Interviewer: The target is UPF0102 protein F2792_04010 from an Actinomycetes bacterium: MARAKRHHQVLGGRGEELAVAYLQAKQLIILDRNWRCALGEVDIVAADGSTLVMCEVKTRSSRRFGSPLEAITASKAIRMQRVGFAWCKHHQANASNVRFDVVSIIDPGVGQPHIEHHLNVV

The starting nanobody, numbered sequentially along its chain, is: EVQLVESGGGLVQAGGSLRLSCVASGIISGDNYMAWYRQPPGNERDWVATINTRSTFYADSVKGRFTVSRDNAKNTLYLQMNSLEPEDTATYYCWDAKNRIWGQGTLVTVSS

In silico complex, binder last:
């Protein structure tokens, strides 16, 4: 039980670390990680110049389990917006210039991971 | 064109305090995110703190010890560093996110 939970957490944690490094290489400032509220959670909050970026990280071990270009449903988009707005209210941040991104990672654990950054998905 | 100049670094004993300054040669936009980063010897540059008009954000390793602030009249960003530890030894850099400009850095050395 505990070993299986830690293994899943390690995979997701590696994916998040890869996404953070990727965004930092693009000169974004990482402001927060894994922020939760009653409405849900946001994986990464970052600043891109004057734009606040709410970023979802999707990590898979191979392409076999889904497309990295998976579409955002209307219900998912609404939830992302609600959580992003809640983050802004909690941190007294300006909500007038907010962007929602997805970073998709295929990380087989051995060899090179593949990272895709999809801007403005909502 | 904006230029950033950090100052206030130096040698300090563990438990001590320092205040770093980052002076901008031009007007800093209020909606812009300004940040402090640090680069420990032989390591990569790490994020420390960020500020915009209303909000401040801190790396976990510095929360409760460091305070970022700004004085718009002086076009100056500050980093108040309290309860300094040897692990805080680094060159500290100021970053302007909108203009994508780094300062030259100021060295902080914390002796045990």
């Amino acid at each position: 039980m505990a070993r299986a939970k830690r293994h899943h957490q390690v995979l997701g944690g590696r994916g998040e670390e890869l996404a953070v490094a990727y965004l930092q290489a693009k000169q974004l400032i990482i402001l927060d990680r894994n922020w939760r509220c009653a409405l849900g959670e946001v994986d990464i909050v970052a600043a891109d110049g004057s734009t606040l970026v709410m970023c979802e990280v999707k990590t898979r071990s191979s392409r076999r389990f889904g497309s990295p270009l998976e579409a955002i449903t209307a219900s998912k988009a609404i939830r992302m917006q609600r959580v992003g707005f809640a983050w802004c209210k909690h941190h007294q941040a300006n909500a007038s210039n907010v962007r929602f991104d997805v970073v998709s990672i295929i990380d087989p654990g051995v060899g090179q991971p593949h990272i895709e950054h999809h801007l403005n998905v909502v | 064109e904006v230029q950033l100049v950090e100052s206030g670094g130096g040698l300090v004993q563990a438990g001590g305090s320092l205040r770093l300054s980052c002076v901008a040669s031009g007007i800093i936009s209020g909606d812009n995110y300004m940040a402090w980063y640090r680069q420990p010897p032989g390591n990569e540059r790490d994020w420390v703190a960020t500020i915009n008009t209303r909000s401040t954000f801190y790396a976990d390793s510095v929360k409760g010890r460091f305070t970022v602030s700004r004085d718009n009249a002086k076009n100056t960003l500050y980093l108040q560093m309290n309860s300094l530890e040897p692990e805080d030894t680094a060159t500290y850099y100021c970053w302007d996110a909108k203009n994508r400009i780094w300062g030259q850095g100021t060295l902080v050395t914390v002796s045990s």

Designer: Every structure and every gain, loss or tie here is computed rather than measured.

Interviewer: Give me a call on the nanobody mutations Asp31 to Leu, Thr50 to Tyr and Phe57 to Tyr together: keep, cut, or indifferent?

Designer: Cut; predicted binding worsens sharply, and no reliable pose emerges. Asp31 in CDR1 only grazes the target. In CDR2, Thr50 rests on target Ile29 and Leu31, and Phe57 on target Leu31, Trp87 and His91. Two tyrosines may crowd that largely hydrophobic patch, but no mutation is isolated.

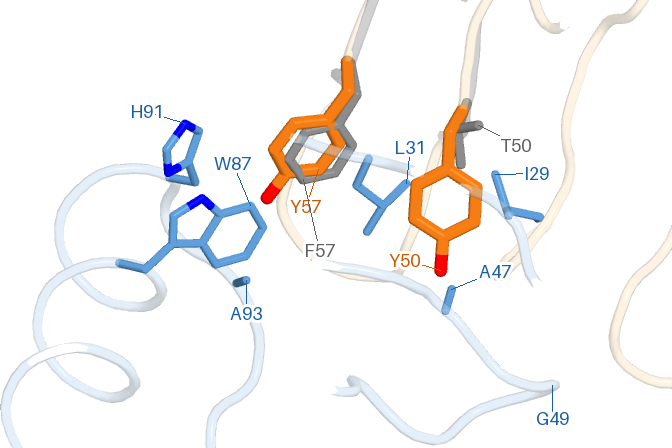
Thr50 to Tyr and Phe57 to Tyr near target Ile29, Leu31 and Trp87, with old side chains gray, new ones orange and target residues blue. Dashes in these pictures mark polar contacts in a single prediction; some don't hold up in repeat predictions, and the text doesn't count them.

Interviewer: Does the variant with Tyr33 to Leu and Phe57 to Trp bind less well than the starting design?

Designer: Yes, far less well in the prediction, with no dependable pose. Tyr33 in CDR1 lies against target Ala47 and Ser50. Leucine removes its flat ring, while tryptophan enlarges the ring at 57; either could spoil the fit.

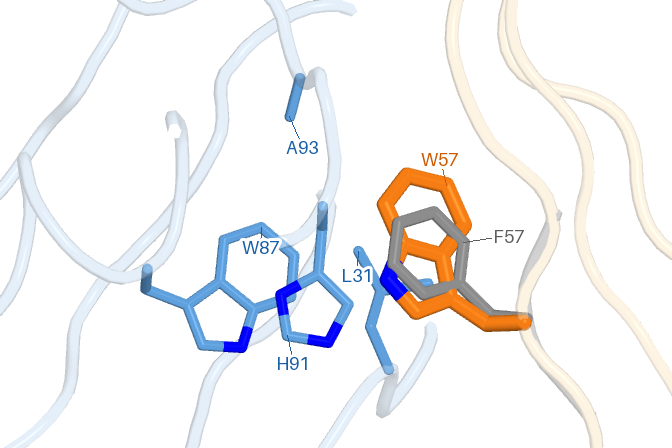
Phe57 to Trp beside target Leu31, Trp87 and His91.

Interviewer: Does Lys98 to Leu improve binding?

Designer: Yes, predicted binding improves, and this becomes the working design. Lys98 in CDR3 only brushes target Gly49 and Ser50, whereas leucine settles against Gly49. Glycine leaves its backbone exposed, which plausibly suits a nonpolar neighbour. The binder's Tyr33 also gains a backbone-to-backbone hydrogen bond with Gly49, and its Arg100 leans on target Gln27, though Thr50 loses target Ile29.

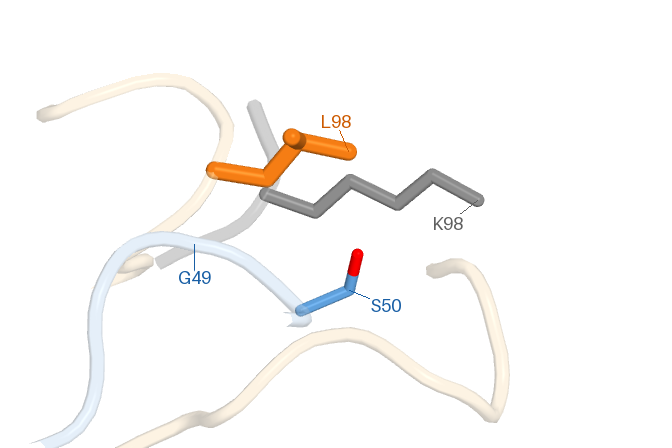
Lys98 to Leu beside target Gly49 and Ser50.

Interviewer: In the model, does Ser55 to Gly tighten or loosen the complex?

Designer: It loosens the modelled complex greatly, leaving its arrangement uncertain. Ser55 in CDR2 hydrogen-bonds to the backbone of target Gln92 and touches Ala93. Glycine has no hydroxyl and makes the loop more flexible, so this small polar residue is probably an anchor.

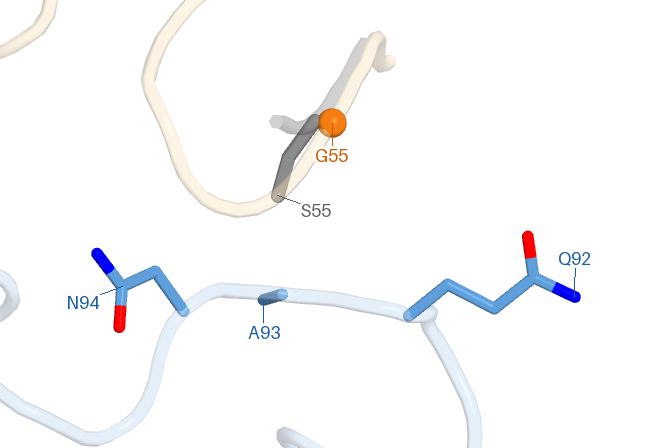
Ser55 to Gly near target Gln92, Ala93 and Asn94.

Interviewer: Do Tyr33 to Asn and Leu98 to Pro weaken the interaction?

Designer: Yes, the predicted interaction weakens severely, and no convincing pose remains. Both original residues meet the target around Gly49. Asparagine gives up the aromatic surface at 33, and proline constrains the CDR3 backbone; their effects can't be separated.

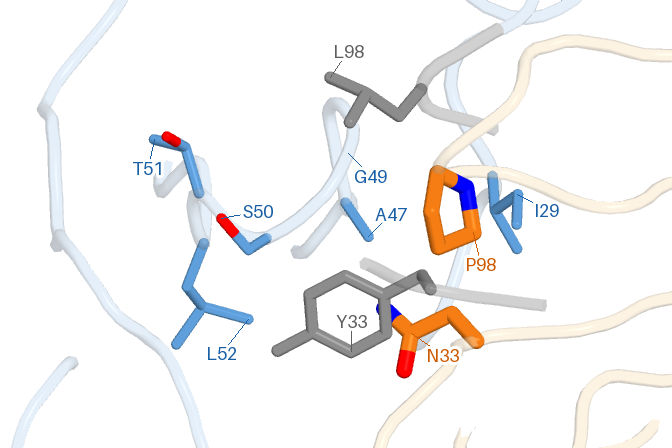
Tyr33 to Asn and Leu98 to Pro near target Ala47, Gly49 and Ser50.

Interviewer: Tag Phe57 to Trp on its own: better, worse or tie.

Designer: Much worse in the prediction, without a trustworthy pose. Phenylalanine fits against target Leu31, Trp87 and His91. Tryptophan is also aromatic, so its extra bulk or different shape is the likely problem. This mutation could by itself account for the earlier loss alongside Tyr33 to Leu.

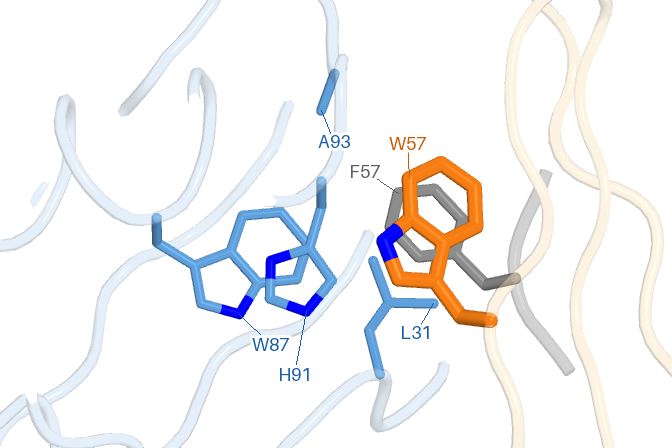
Phe57 to Trp among target Leu31, Trp87, His91 and Ala93.

Interviewer: Your call on Asp31 to His, Ala97 to Gln and Leu98 to Tyr: keep, cut, or indifferent?

Designer: Cut; predicted binding falls steeply and the pose is unresolved. Asp31 is peripheral, but Ala97 and Leu98 in CDR3 both sit against target Gly49. Glutamine may be too long for alanine's place, although any of the three could contribute.

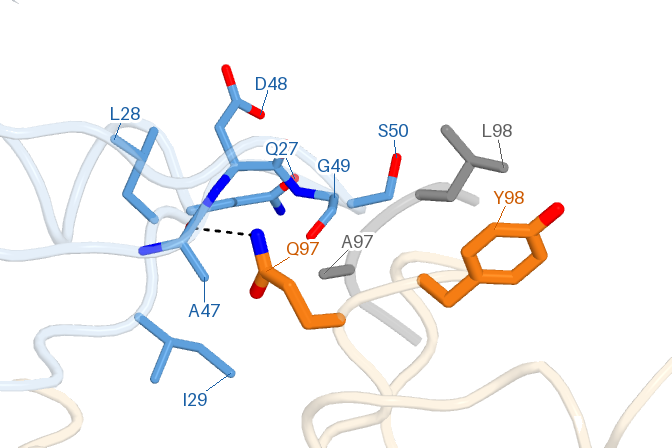
Ala97 to Gln and Leu98 to Tyr near target Ile29, Asp48 and Gly49.

Interviewer: Does the variant with Tyr33 to Gly, Arg54 to Phe and Ser55 to Lys bind less well than the working design?

Designer: Yes, it is predicted to bind less well, and in a different pose. Gly33 gives up tyrosine's contacts and only skims target Ile29. In CDR2, Arg54 hardly reaches target Gln92, while Phe54 lies on target Trp87 and His91. Lys55 trades serine's bond to Gln92 for a salt bridge with target Asp32. The new contacts apparently don't repay those lost.

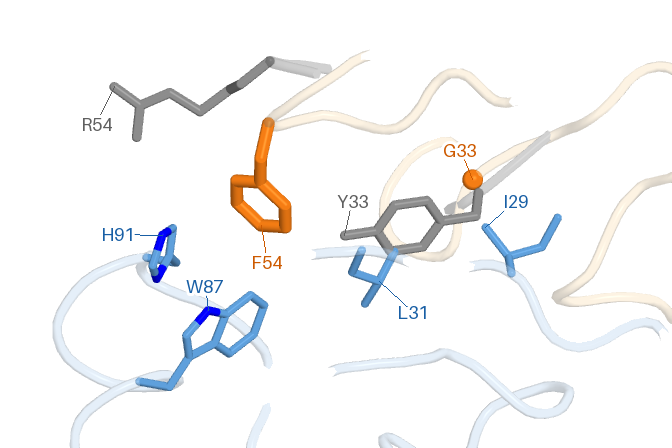
Tyr33 to Gly and Arg54 to Phe with target Ile29, Trp87 and His91.

Interviewer: Is binding improved by Ser55 to Thr, Leu98 to Phe and Arg100 to Gly?

Designer: No, predicted binding declines heavily, with no settled pose. Glycine removes the salt bridge from Arg100 in CDR3 to target Asp48, a plausible cost. Threonine keeps a hydroxyl at 55 but adds a branch, and phenylalanine adds bulk by target Gly49, so the blame may be shared.

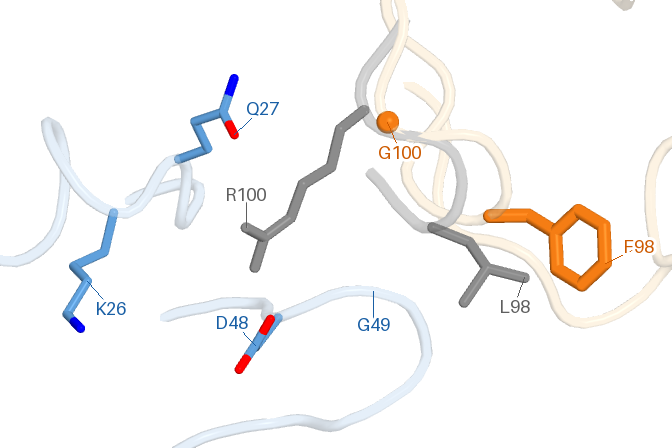
Arg100 to Gly and Leu98 to Phe near target Gln27, Asp48 and Gly49.

Interviewer: Does Arg100 to Val tighten or loosen the complex?

Designer: It loosens the modelled complex drastically; the nanobody finds no clear placement. Arginine runs along target Gln27 and pairs with Asp48. Valine is short and uncharged, so this single change suggests that the position needs reach and a positive charge.

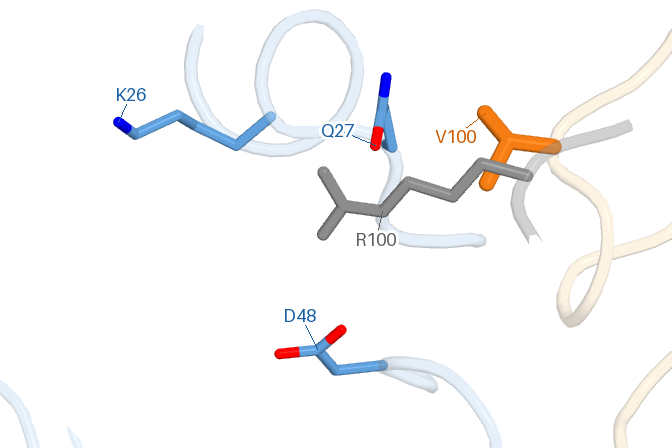
Arg100 to Val near target Lys26, Gln27 and Asp48.

Interviewer: Do Tyr33 to Phe and Leu98 to Tyr weaken the interaction?

Designer: No, the predicted interaction tightens, and both carry into the working design. Phe33 keeps tyrosine's contacts with target Ala47, Ser50 and Gly49 and adds Ala95, perhaps because a ring without a hydroxyl suits those alanines. Tyr98 covers Gly49 as leucine does. The binder's Asn52 and Ser55 gain hydrogen bonds to the backbone of target Asn94, and Phe57 reaches target Ala93. Neither mutation earns sole credit, but Tyr98 can evidently be accommodated, despite its earlier appearance in a losing variant.

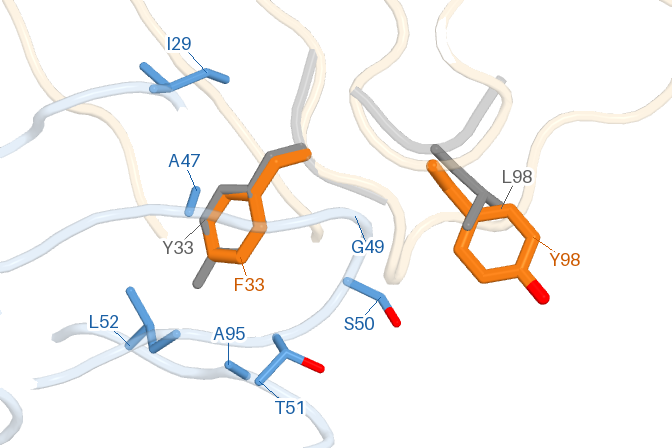
Tyr33 to Phe and Leu98 to Tyr near target Ala47, Gly49, Ser50 and Ala95.

Interviewer: Tag Phe57 to Ile, Trp95 to Asn and Ala97 to Thr: better, worse or tie.

Designer: Far worse in the model, and the pose shifts. Ile57 keeps target Trp87 but swaps Leu31 and Ala93 for Asp32 and His91. In CDR3, Trp95 spans target Gln27 and Ile29, while asparagine touches only Ile29; Thr97 moves from target Gly49 to Ile29. The binder's Phe33 slides toward target Trp87 and loses its backbone bond to Gly49. Removing two rings may let the whole interface slip.

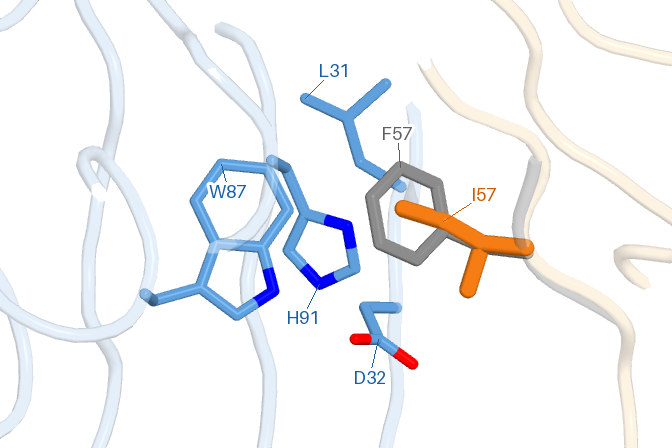
Phe57 to Ile with target Leu31, Asp32, Trp87 and His91.

Interviewer: Keep, cut, or indifferent on Thr50 to Val, Ser55 to Lys and Ala97 to Phe?

Designer: Cut; expected binding drops sharply, and no credible pose forms. Valine resembles threonine in shape, a mild change beside target Leu31. Likelier causes are the long lysine replacing serine's bond to target Asn94, or a ring forced against target Gly49, though none is tested alone.

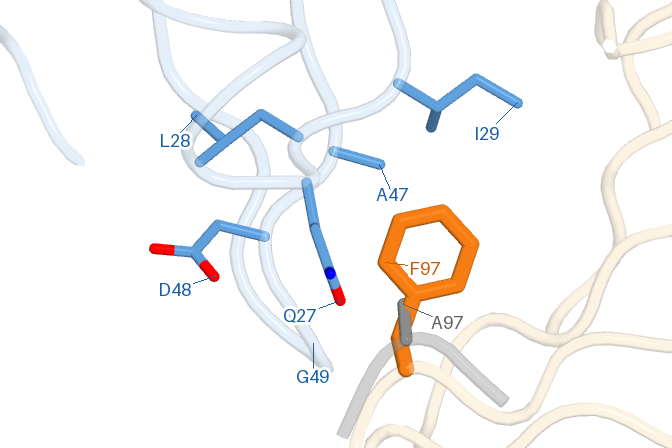
Ala97 to Phe near target Ile29, Ala47 and Gly49.

Interviewer: Does the Asn52 to Met variant bind less well?

Designer: Yes, much less well by prediction, with the pose undetermined. Asn52 in CDR2 hydrogen-bonds to the backbone of target Asn94. Methionine can't replace that bond, and its longer side chain may also disturb the loop's fit.

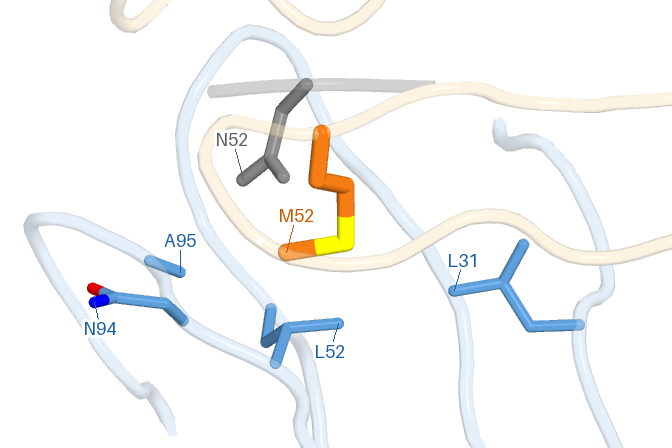
Asn52 to Met near target Leu52, Asn94 and Ala95.

Interviewer: Does binding improve with Asp31 to Leu, Arg54 to Trp and Phe57 to Ile?

Designer: No, computed binding declines markedly, again without a reliable pose. Asp31 has only glancing contacts, Arg54 lies against target Asn94, and Phe57 covers target Leu31, Trp87 and Ala93. Losing that ring is a reasonable suspect, but so is placing bulky tryptophan beside a polar loop.

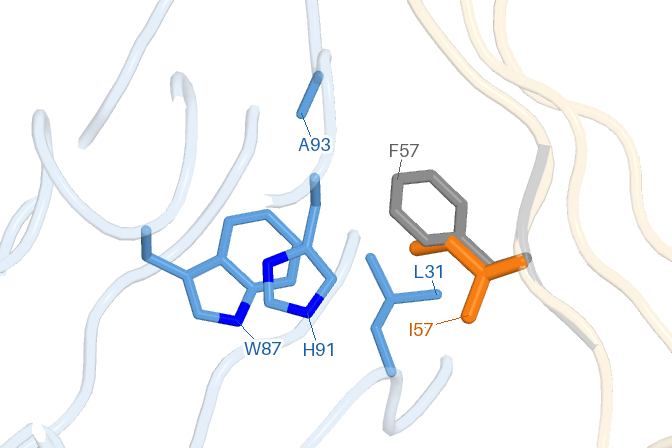
Phe57 to Ile beside target Leu31, Trp87 and Ala93.

Interviewer: Do Gly30 to Ile, Thr53 to Arg and Arg100 to Lys tighten or loosen the complex?

Designer: They tighten the modelled complex, and all three join the working design. Position 30 in CDR1 makes no lasting contact either way. Nor does Thr53 in CDR2, but the longer arginine reaches target Asn94 and Ser96 and hydrogen-bonds to the Asn94 backbone. Lys100 preserves the salt bridge with target Asp48 and lies along Gln27. The binder's Ser55 adds a bond to Asn94, and Ala97 touches target Ile29.

Arg53 is an appealing explanation, though it isn't isolated. Asn52 loses its own bond to Asn94, so the methionine result may reflect fit as much as hydrogen bonding.

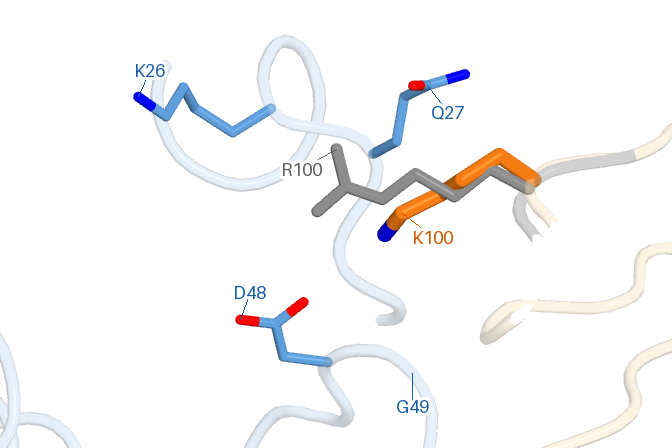
Arg100 to Lys near target Gln27 and Asp48.

Interviewer: Do Arg53 to Ser, Tyr98 to Lys and Lys100 to Arg weaken the interaction?

Designer: Yes, the predicted interaction weakens greatly. Ser53 loses arginine's hold on target Asn94 and Ser96, while Lys98 still touches target Gly49. Arg100 keeps the salt bridge and even adds hydrogen bonds to target Gln27 and the Lys26 backbone. However, the binder's Phe33, Ser55 and Ala97 each lose a contact. I infer that the looser grip around target Asn94 and the return of lysine at 98 may outweigh those new bonds.

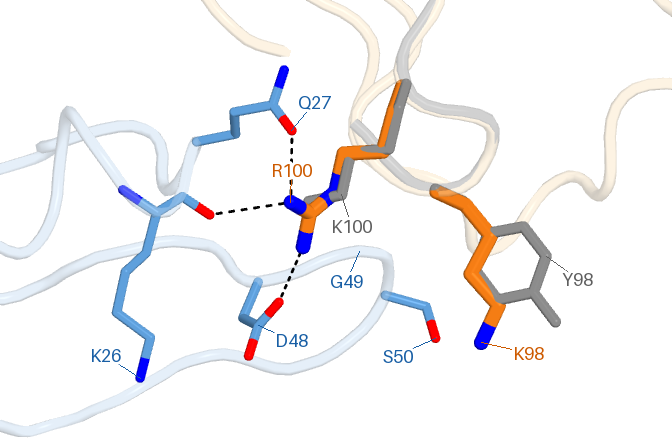
Lys100 to Arg and Tyr98 to Lys near target Lys26, Gln27, Asp48 and Gly49.

Interviewer: Tag Ala97 to His: better, worse or tie.

Designer: Far worse in the prediction. Histidine keeps alanine's contacts with target Ile29 and Gly49, adds Ala47 and Asp48, and hydrogen-bonds to the backbones of Gln27 and Ala47. Yet elsewhere the binder's Phe33 loses target Ala95, its framework Trp47 loses target Leu31, and Arg53 loses its bond to target Asn94. The larger side chain probably props the interface apart, consistent with the losing variants carrying Gln, Thr or Phe here.

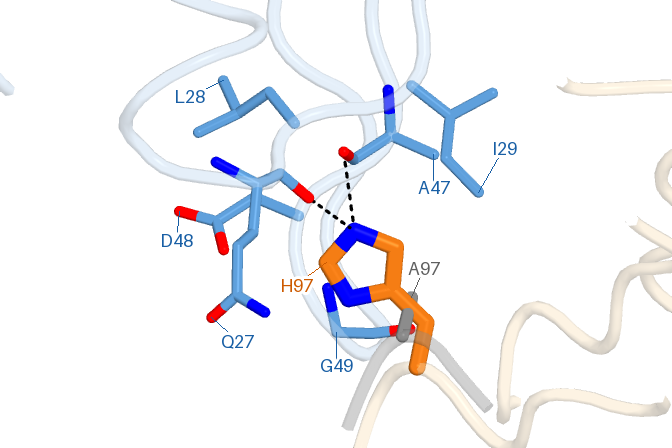
Ala97 to His among target Gln27, Ile29, Ala47 and Gly49.

Interviewer: Which design is best overall?

Designer: The one carrying Gly30 to Ile, Tyr33 to Phe, Thr53 to Arg, Lys98 to Tyr and Arg100 to Lys. It is predicted to bind far better than the start, with a confidently modelled interface.

Its sequence is: EVQLVESGGGLVQAGGSLRLSCVASGIISIDNFMAWYRQPPGNERDWVATINRRSTFYADSVKGRFTVSRDNAKNTLYLQMNSLEPEDTATYYCWDAYNKIWGQGTLVTVSS

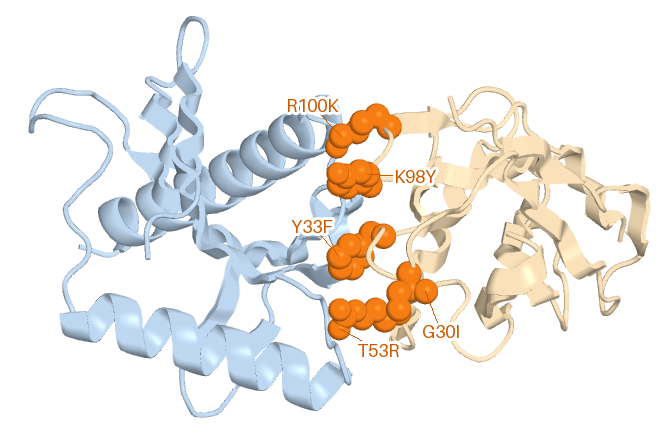
The final complex, with the target pale blue, the binder pale orange and side chains that differ from the start as orange spheres.

Interviewer: What does this target want from a binder?

Designer: The predictions favor hydrophobic cover over target Ile29, Leu31 and Trp87, supplied by the binder's Trp47, Phe57 and Trp95, with Thr50 alongside. Around target Gly49, they favor a ring at binder position 33, a small alanine at 97, and leucine or tyrosine at 98.

On the polar edges, they favor Ser55 and Arg53 bonding to the target loop from Gln92 to Ser96, with Asn52 retained, and a long, positive side chain at binder position 100 facing target Asp48.

They argue against enlarging Phe57 or Ala97, replacing Ser55 or Asn52, and removing the charge at 100. Extra contacts at one position can accompany weaker predicted binding when the rest of the interface loses its fit.